# Mutations in a minibinder against the IS431mec transposase

The target was the transposase for insertion sequence-like element IS431mec, from *Staphylococcus aureus*.

Target sequence: MNYFRYKQFNKDVITVAVGYYLRYTLSYRDISEILRERGVNVHHSTVYRWVQEYAPILYQIWKKKHKKAYYKWRIDETYIKIKGKWSYLYRAIDAEGHTLDIWLRKQRDNHSAYAFIKRLIKQFGKPQKVITDQAPSTKVAMAKVIKAFKLKPDCHCTSKYLNNLIEQDHRHIKVRKTRYQSINTAKNTLKGIECIYALYKKNRRSLQIYGFSPCHEISIMLAS

Starting binder sequence: ESFAERIYRRAEEAEESGDPEERFRAFTDIADDYFEVYREAKRAGSESAFAATGFSKSDFLKAFAEALDVHVEYLRSR

Every structure and change in binding described here was computationally predicted, not measured.

## Arg39→Trp

The Arg39→Trp mutant ranked about level with the starting design, which remained the reference. In binder helix 2, Arg39 had sat near the like charge of target Arg171. Tryptophan removed that pairing and both touched and hydrogen-bonded to target Thr25. The salt bridge from binder Lys42 to target Asp30 was lost, however, possibly offsetting the gain.

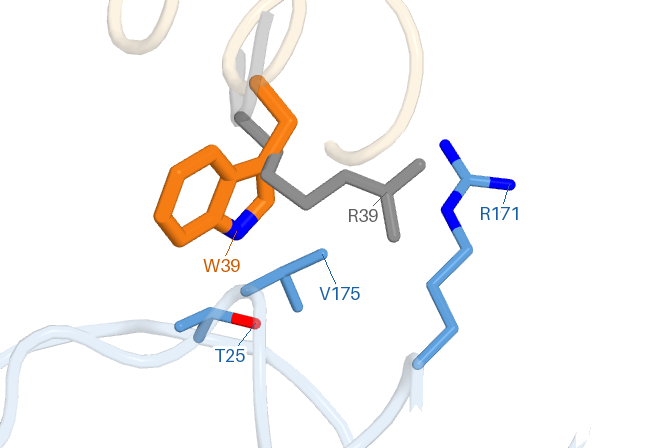
Arg39→Trp, with the old side chain gray, the new one orange, and target Thr25, Arg171 and Val175 blue. Only one of the repeated predictions is pictured each time, with dashes for its possible hydrogen bonds; a bond that most other predictions lack is treated as absent in the text.

## Arg25→Gln and Tyr38→His

Combining Arg25→Gln and Tyr38→His in helix 2 left the ranking essentially unchanged. Gln25 still lay against target Tyr210 and added a hydrogen bond to the Gly211 backbone. The shorter His38 gave up tyrosine's contact with target Leu26 and its hydrogen bond to Asp30, only grazing Thr25. Gains and losses may have balanced, and neither mutation was kept.

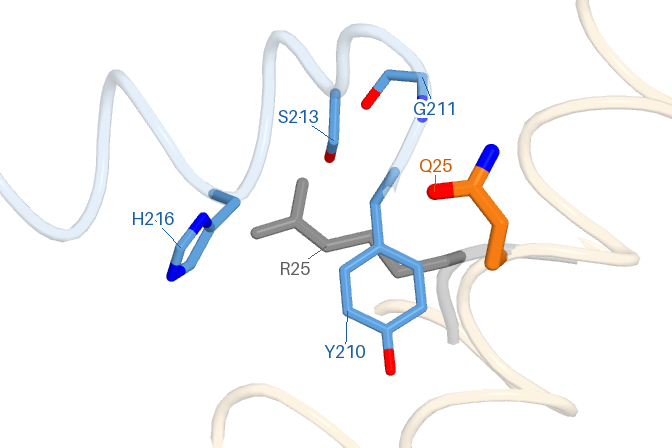
Arg25→Gln beside target Tyr210, Gly211, Ser213 and His216.

## Arg25→Ser, Thr28→Ser and Arg43→Ala

With Arg25→Ser, Thr28→Ser and Arg43→Ala, the design ranked lower and was set aside. Ser25 made much the same contacts as glutamine had. Ser28, lacking threonine's methyl group, loosened against target Ser213, while Ala43 ended a like-charge approach to target Arg171 but found no lasting partner. Trimming three helix 2 side chains may have removed useful surface, though no single cause was isolated.

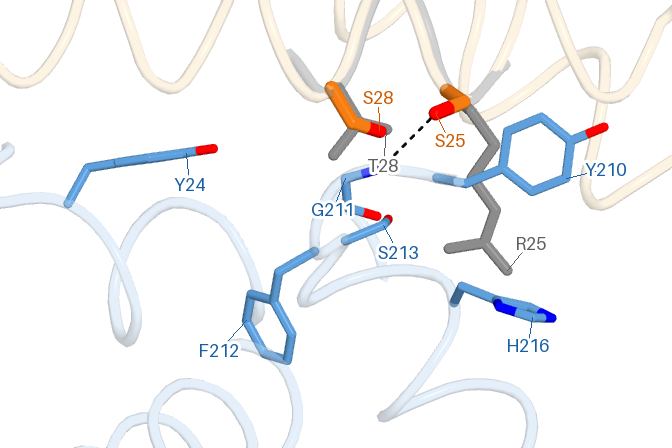
Arg25→Ser and Thr28→Ser with target Tyr24, Tyr210, Gly211, Phe212, Ser213 and His216.

## Asp69→Gln

Asp69→Gln, in helix 4, improved the modelled interface and became the reference. Aspartate had formed a salt bridge with target Arg5 and a hydrogen bond with Tyr6. Glutamine gave up both, instead hydrogen-bonding to target Arg38, which this position already touched, and binder Leu75 gained contact with target Ser219. The longer, neutral amide may have let the helix settle more comfortably, even at the cost of a charge pair.

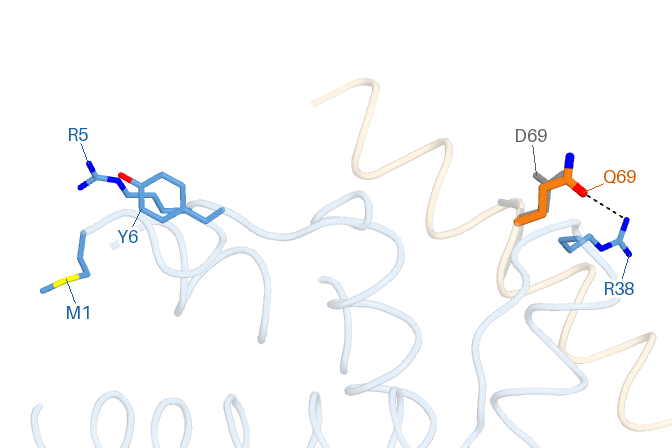
Asp69→Gln among target Met1, Arg5, Tyr6 and Arg38.

## Thr28→His and Leu68→Val

The mutant carrying Thr28→His and Leu68→Val was a far poorer predicted binder and was dropped. It could not be placed reliably on the target. In the reference, Thr28 rested on target Ser213, and Leu68 reached from helix 4 into a hydrophobic patch of target Val16, Tyr20, Ile34 and Leu35. Short, β-branched valine might underfill that patch, or histidine might crowd its site.

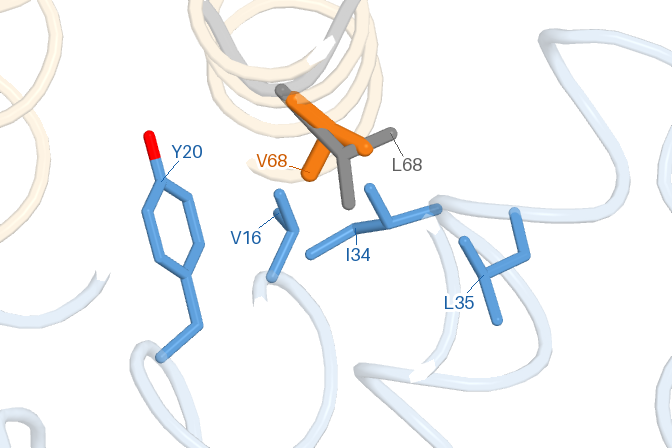
Leu68→Val with target Val16, Tyr20, Ile34 and Leu35.

## Arg23→Lys, Phe35→Trp and Lys42→Leu

Together, Arg23→Lys, Phe35→Trp and Lys42→Leu ranked worse, so the reference stood. Of these helix 2 positions, 23 had no stable target contact before or after. Trp35 kept phenylalanine's contact with target Tyr24, reached target Arg23 and hydrogen-bonded to Thr25. Leu42 lost lysine's salt bridge to target Asp30 and its bond to the Thr25 backbone. That was the most visible loss, but not necessarily the cause.

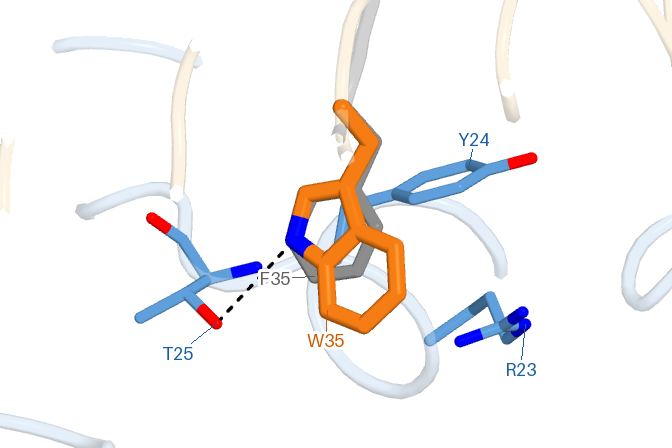
Phe35→Trp next to target Arg23, Tyr24 and Thr25.

## Arg25→Ser and Ala65→Asp

Under Arg25→Ser and Ala65→Asp the modelled interface deteriorated sharply, leaving no trustworthy binding arrangement, and both were discarded. Arg25 had no steady partner in the reference, whereas Ala65 in helix 4 fitted against target Ile34, Glu37 and Arg38. A larger, negative side chain beside Glu37 seemed the likelier problem, although it was not tested alone.

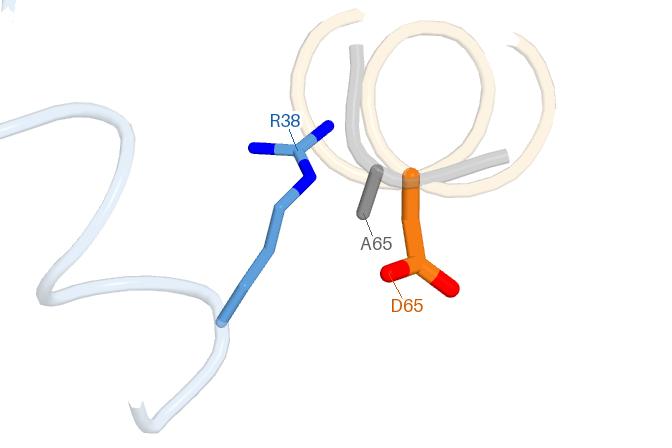
Ala65→Asp and target Arg38, with the old binder superimposed on the new pose.

## Leu68→Phe

Leu68→Phe made little difference to the ranking, and the reference was retained. The ring kept leucine's hydrophobic partners and extended to target Val13 and Ala17, so the patch had room for a larger residue. Elsewhere, binder Lys42 lost its salt bridge to target Asp30 and binder Gln69 its hydrogen bond to target Arg38, perhaps cancelling the extra packing.

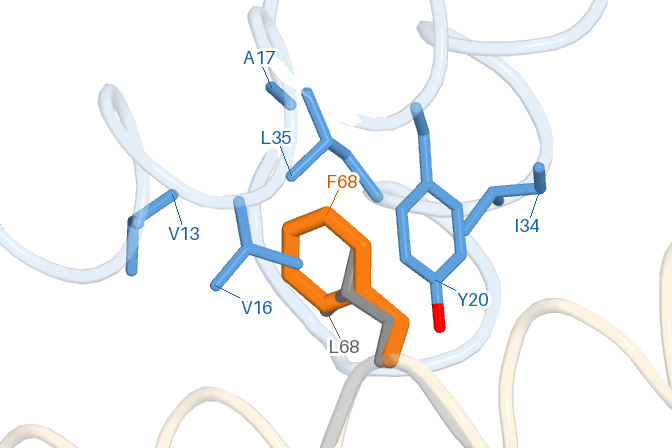
Leu68→Phe amid target Val13, Val16, Ala17, Tyr20, Ile34 and Leu35.

## Lys42→Leu

On its own, Lys42→Leu ranked about the same as the reference and was not adopted. Leucine merely brushed target Thr25 and Lys177, where lysine had bonded to Asp30 and the Thr25 backbone. The salt bridge therefore looked dispensable, and its loss alone did not explain the decline of the earlier triple mutant containing Leu42.

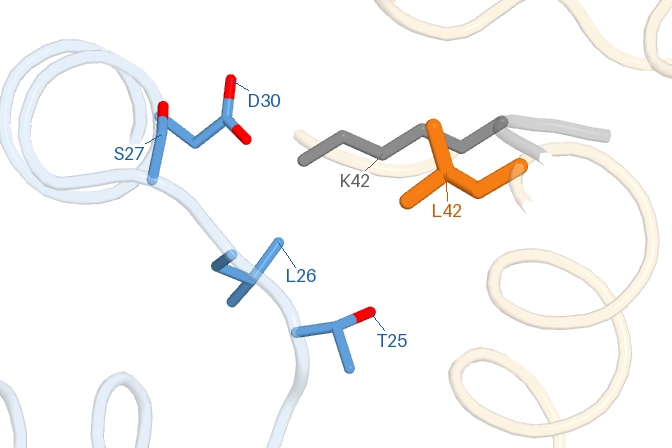
Lys42→Leu near target Thr25, Leu26, Ser27 and Asp30.

## Arg43→Glu

Predicted binding held steady with Arg43→Glu, and the reference stayed in place. Reversing the charge removed a potential repulsion from target Arg171, but glutamate formed no salt bridge or other lasting contact in return. The original like-charge pairing probably cost little.

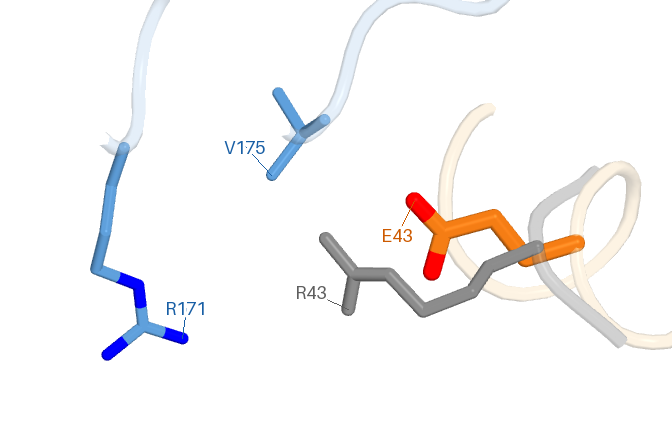
Arg43→Glu with target Arg171 and Val175.

## Phe35→Trp, Arg43→Glu and Leu68→Phe

The combination of Phe35→Trp, Arg43→Glu and Leu68→Phe ranked slightly higher, and all three were carried forward. Trp35 preserved the packing against target Tyr24 and Thr25 and added a hydrogen bond to Thr25, which a phenylalanine ring cannot supply. Glu43 touched target Val175, and Phe68 extended leucine's reach to target Phe4, Val13 and Ala17. Neither Glu43 nor Phe68 had helped alone, so small effects may have added up.

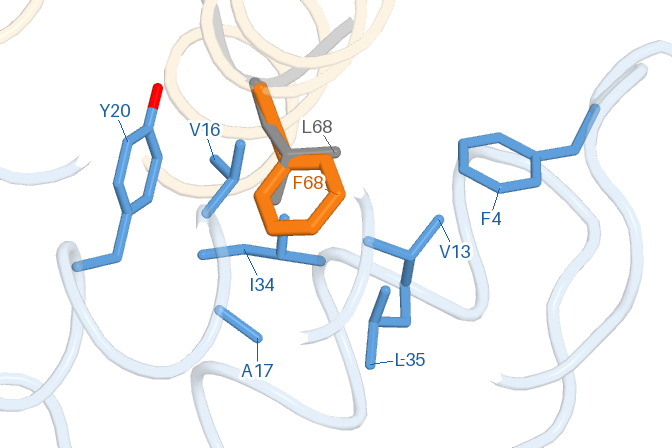
Leu68→Phe surrounded by target Phe4, Val13, Val16, Ala17, Tyr20, Ile34 and Leu35.

## Tyr38→Phe and Lys57→Arg

Tyr38→Phe with Lys57→Arg ranked on a par with the new reference and did not replace it. Phe38 still leaned on target Leu26 but, without the hydroxyl, could not hydrogen-bond to Asp30. In helix 4, Arg57 formed salt bridges with both target Asp30 and Glu33, where lysine had reached only Asp30. One polar gain may have offset one polar loss.

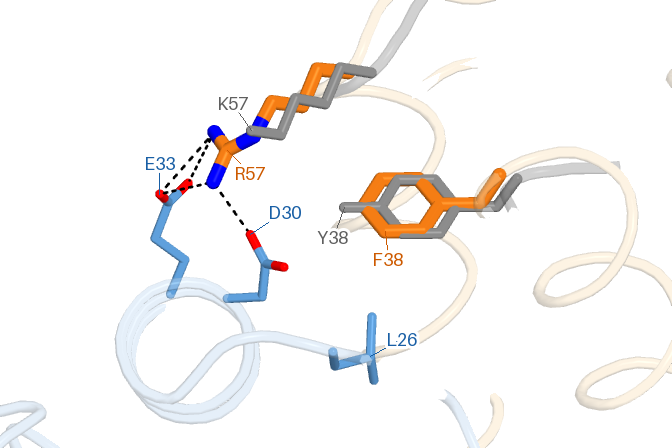
Tyr38→Phe and Lys57→Arg facing target Leu26, Asp30 and Glu33.

## Phe68→Leu

The reversion Phe68→Leu scarcely moved the ranking, so Phe68 stayed. Leucine withdrew from target Phe4, Val13 and Ala17 but held Val16, Tyr20, Ile34 and Leu35, while binder Gln69 picked up target Phe4. In agreement with the forward mutation, either side chain appeared to fill the patch adequately.

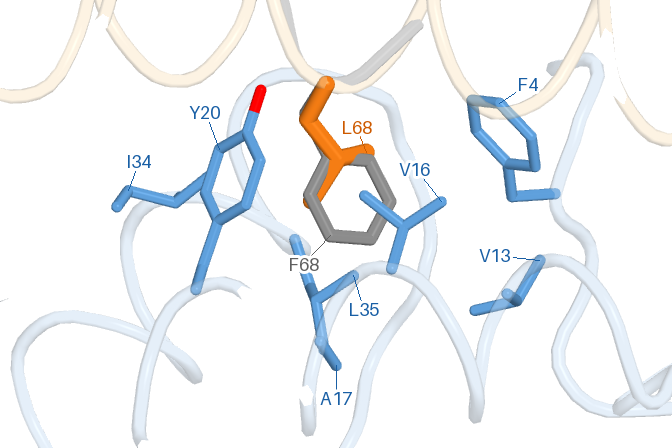
Phe68→Leu with target Phe4, Val13, Val16, Ala17, Tyr20, Ile34 and Leu35.

## Asp32→Tyr, Ala65→Glu and Leu75→Ser

The Asp32→Tyr, Ala65→Glu and Leu75→Ser mutant was expected to be a much weaker binder and was rejected. Its placement was uncertain, so only the old contacts offered clues. Asp32 in helix 2 had paired with target Arg23 and hydrogen-bonded to Tyr24, and Leu75 in helix 4 had covered target Asp12, Thr15 and Cys215. Position 65 again received an acid where alanine had adjoined target Glu37. Any of the three could have been responsible.

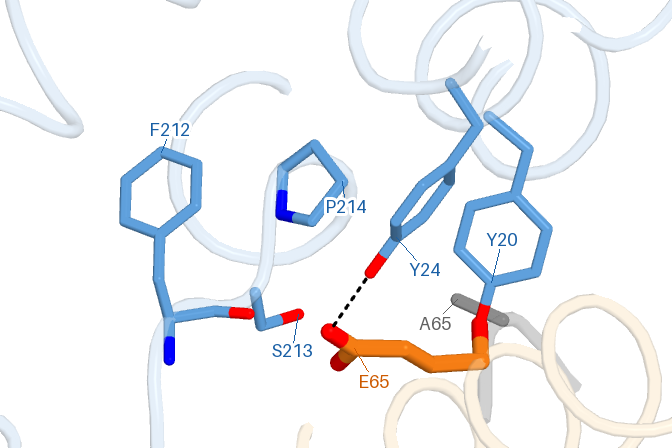
Ala65→Glu with target Tyr20, Tyr24, Phe212, Ser213 and Pro214, the old binder overlaid on the new pose.

## Arg23→Lys and Lys57→Arg

Arg23→Lys and Lys57→Arg gave a slightly better predicted binder, which became the reference. Binder position 23 still had no regular partner. Arg57 again spanned target Asp30 and Glu33 with its broad guanidinium group, this time with binder Tyr38 intact, and binder Arg76 gained a hydrogen bond to target Asn10. The added salt bridge was a plausible explanation, although a contribution from Lys23 could not be excluded.

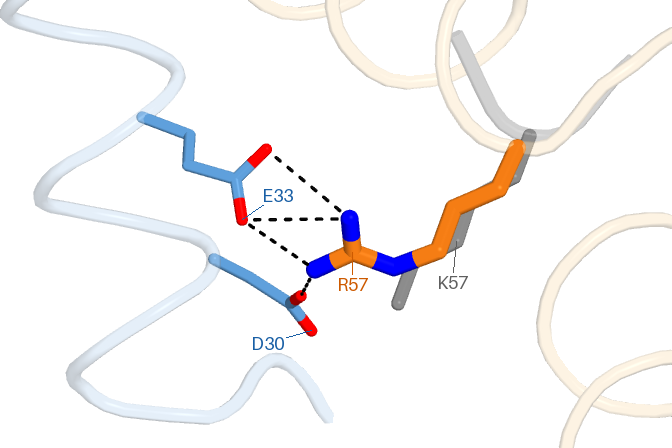
Lys57→Arg opposite target Asp30 and Glu33.

## Gln69→Tyr and Val72→Phe

The modelled interface deteriorated with Gln69→Tyr and Val72→Phe, and neither was kept. Tyr69 stayed against target Arg38 but lacked glutamine's hydrogen bond. Despite its size, Phe72 touched only target Asp12 and Val13, losing valine's contacts with Tyr3, Phe4 and Val16. Binder Arg76 also came away from target Asn10 and Asp12, suggesting that the two rings were too bulky for this stretch of helix 4 to seat closely.

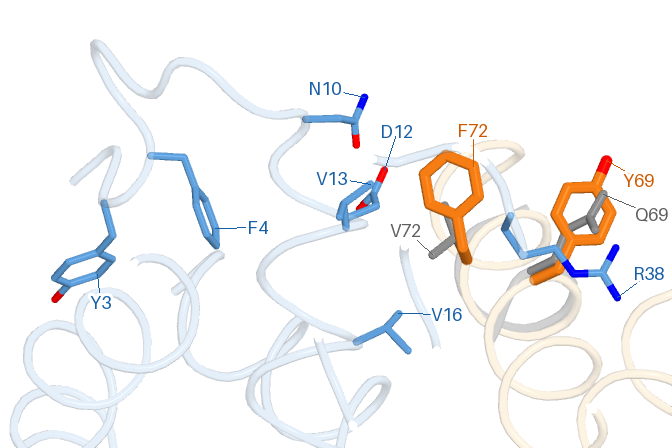
Gln69→Tyr and Val72→Phe with target Tyr3, Phe4, Asn10, Asp12, Val13, Val16 and Arg38.

## Glu15→Arg, Asp29→Arg and Lys42→Leu

No clear change in rank followed Glu15→Arg, Asp29→Arg and Lys42→Leu, and the reference stood. Position 15, in helix 1, engaged nothing on the target in either form. Arg29 in helix 2 found hydrogen bonds and packing at target Ile209 and Tyr210, where aspartate had held no steady contact. Leu42 traded target Asp30 for Thr25 and Val175. These new contacts may have been offset as binder Ala31 and Asp32 lost their interactions with target Tyr24.

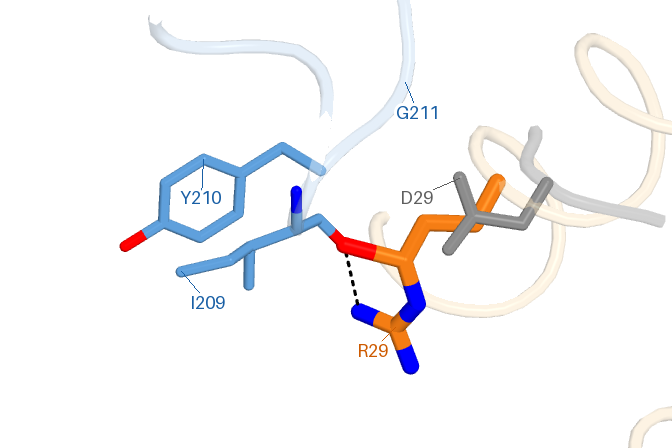
Asp29→Arg alongside target Ile209, Tyr210 and Gly211.

## His71→Trp and Arg76→His

His71→Trp and Arg76→His, both in helix 4, ranked far lower and were abandoned. Trp71 still touched target Val16, Tyr20 and Cys215 but lost histidine's hydrogen bond to Tyr20. His76 bonded to target Asn10 and Asp12 while losing Tyr3. On helix 2, binder Phe24, Ala31 and Trp35 each lost an interaction, hinting that the binder had shifted. These modest contact changes did not fully explain so large a fall.

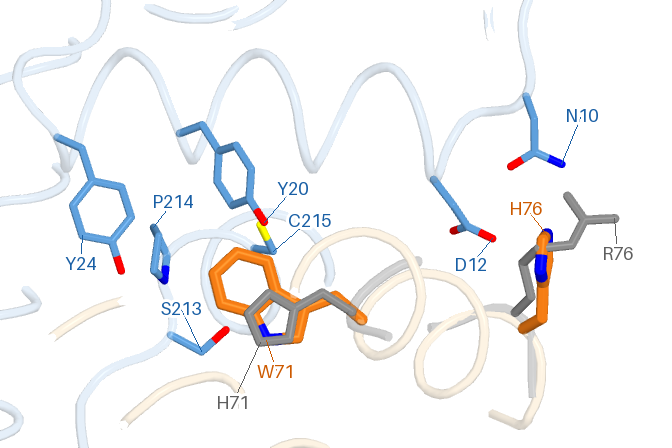
His71→Trp and Arg76→His with target Asn10, Asp12, Tyr20, Tyr24, Ser213, Pro214 and Cys215.

## Leu61→Asn and His71→Ile

Pairing Leu61→Asn with His71→Ile produced a far poorer predicted binder, with no dependable pose, and it was not taken forward. Leu61 in helix 4 had lain across target Asp30, Glu33 and Ile34, a contact that polar asparagine might fill poorly. Isoleucine could not reproduce the side-chain hydrogen bond from His71 to target Tyr20. Both mutants lacking His71 thus fell steeply, though each carried a second mutation.

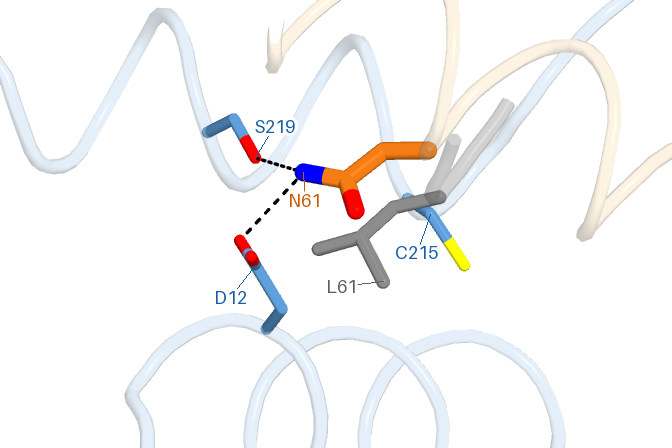
Leu61→Asn with target Asp12, Cys215 and Ser219, the old binder aligned onto the new pose.

## The final design

The best design was the reference established by Arg23→Lys and Lys57→Arg, which also carried Phe35→Trp, Arg43→Glu, Leu68→Phe and Asp69→Gln. It ranked far higher than the starting design, and its interface was predicted with confidence.

Final binder sequence: ESFAERIYRRAEEAEESGDPEEKFRAFTDIADDYWEVYREAKEAGSESAFAATGFSRSDFLKAFAEAFQVHVEYLRSR

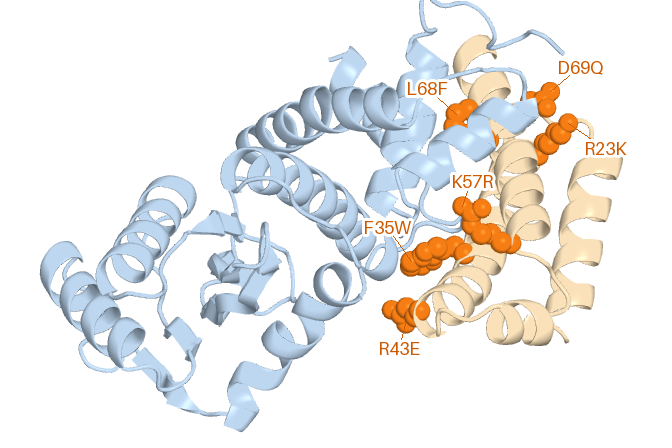
The final complex, with the target pale blue, the binder pale orange and side chains that differ from the start as orange spheres.

## What the predictions favored

The predictions favored a hydrophobic face on binder helix 4, with Leu61, Phe64 and either leucine or phenylalanine at 68 covering the target surface around Val16, Tyr20, Leu26, Ile34 and Leu35. The best designs kept small Ala65, compact Val72, nonpolar Leu75 and a His71 hydrogen bond to target Tyr20. Glutamine at 69, bonded to target Arg38, was the only mutation shown to improve the ranking by itself.

On helix 2, Asp32 complemented target Arg23 and Tyr24, aromatic residues at 35 and 38 covered the target's Tyr24 to Leu26 loop, and Phe24 and Thr28 met target Ser213. Trp35, and Arg57 facing the target's acidic Asp30 and Glu33, each accompanied a slight gain. Binder positions 39, 42 and 43 tolerated single mutations.

The predictions disfavored mutants with an acid at 65, valine at 68, aromatics at both 69 and 72, or replacements of Thr28, Asp32, Leu61, His71, Leu75 or Arg76. All of these came from combined mutations, so the cost of each remained uncertain.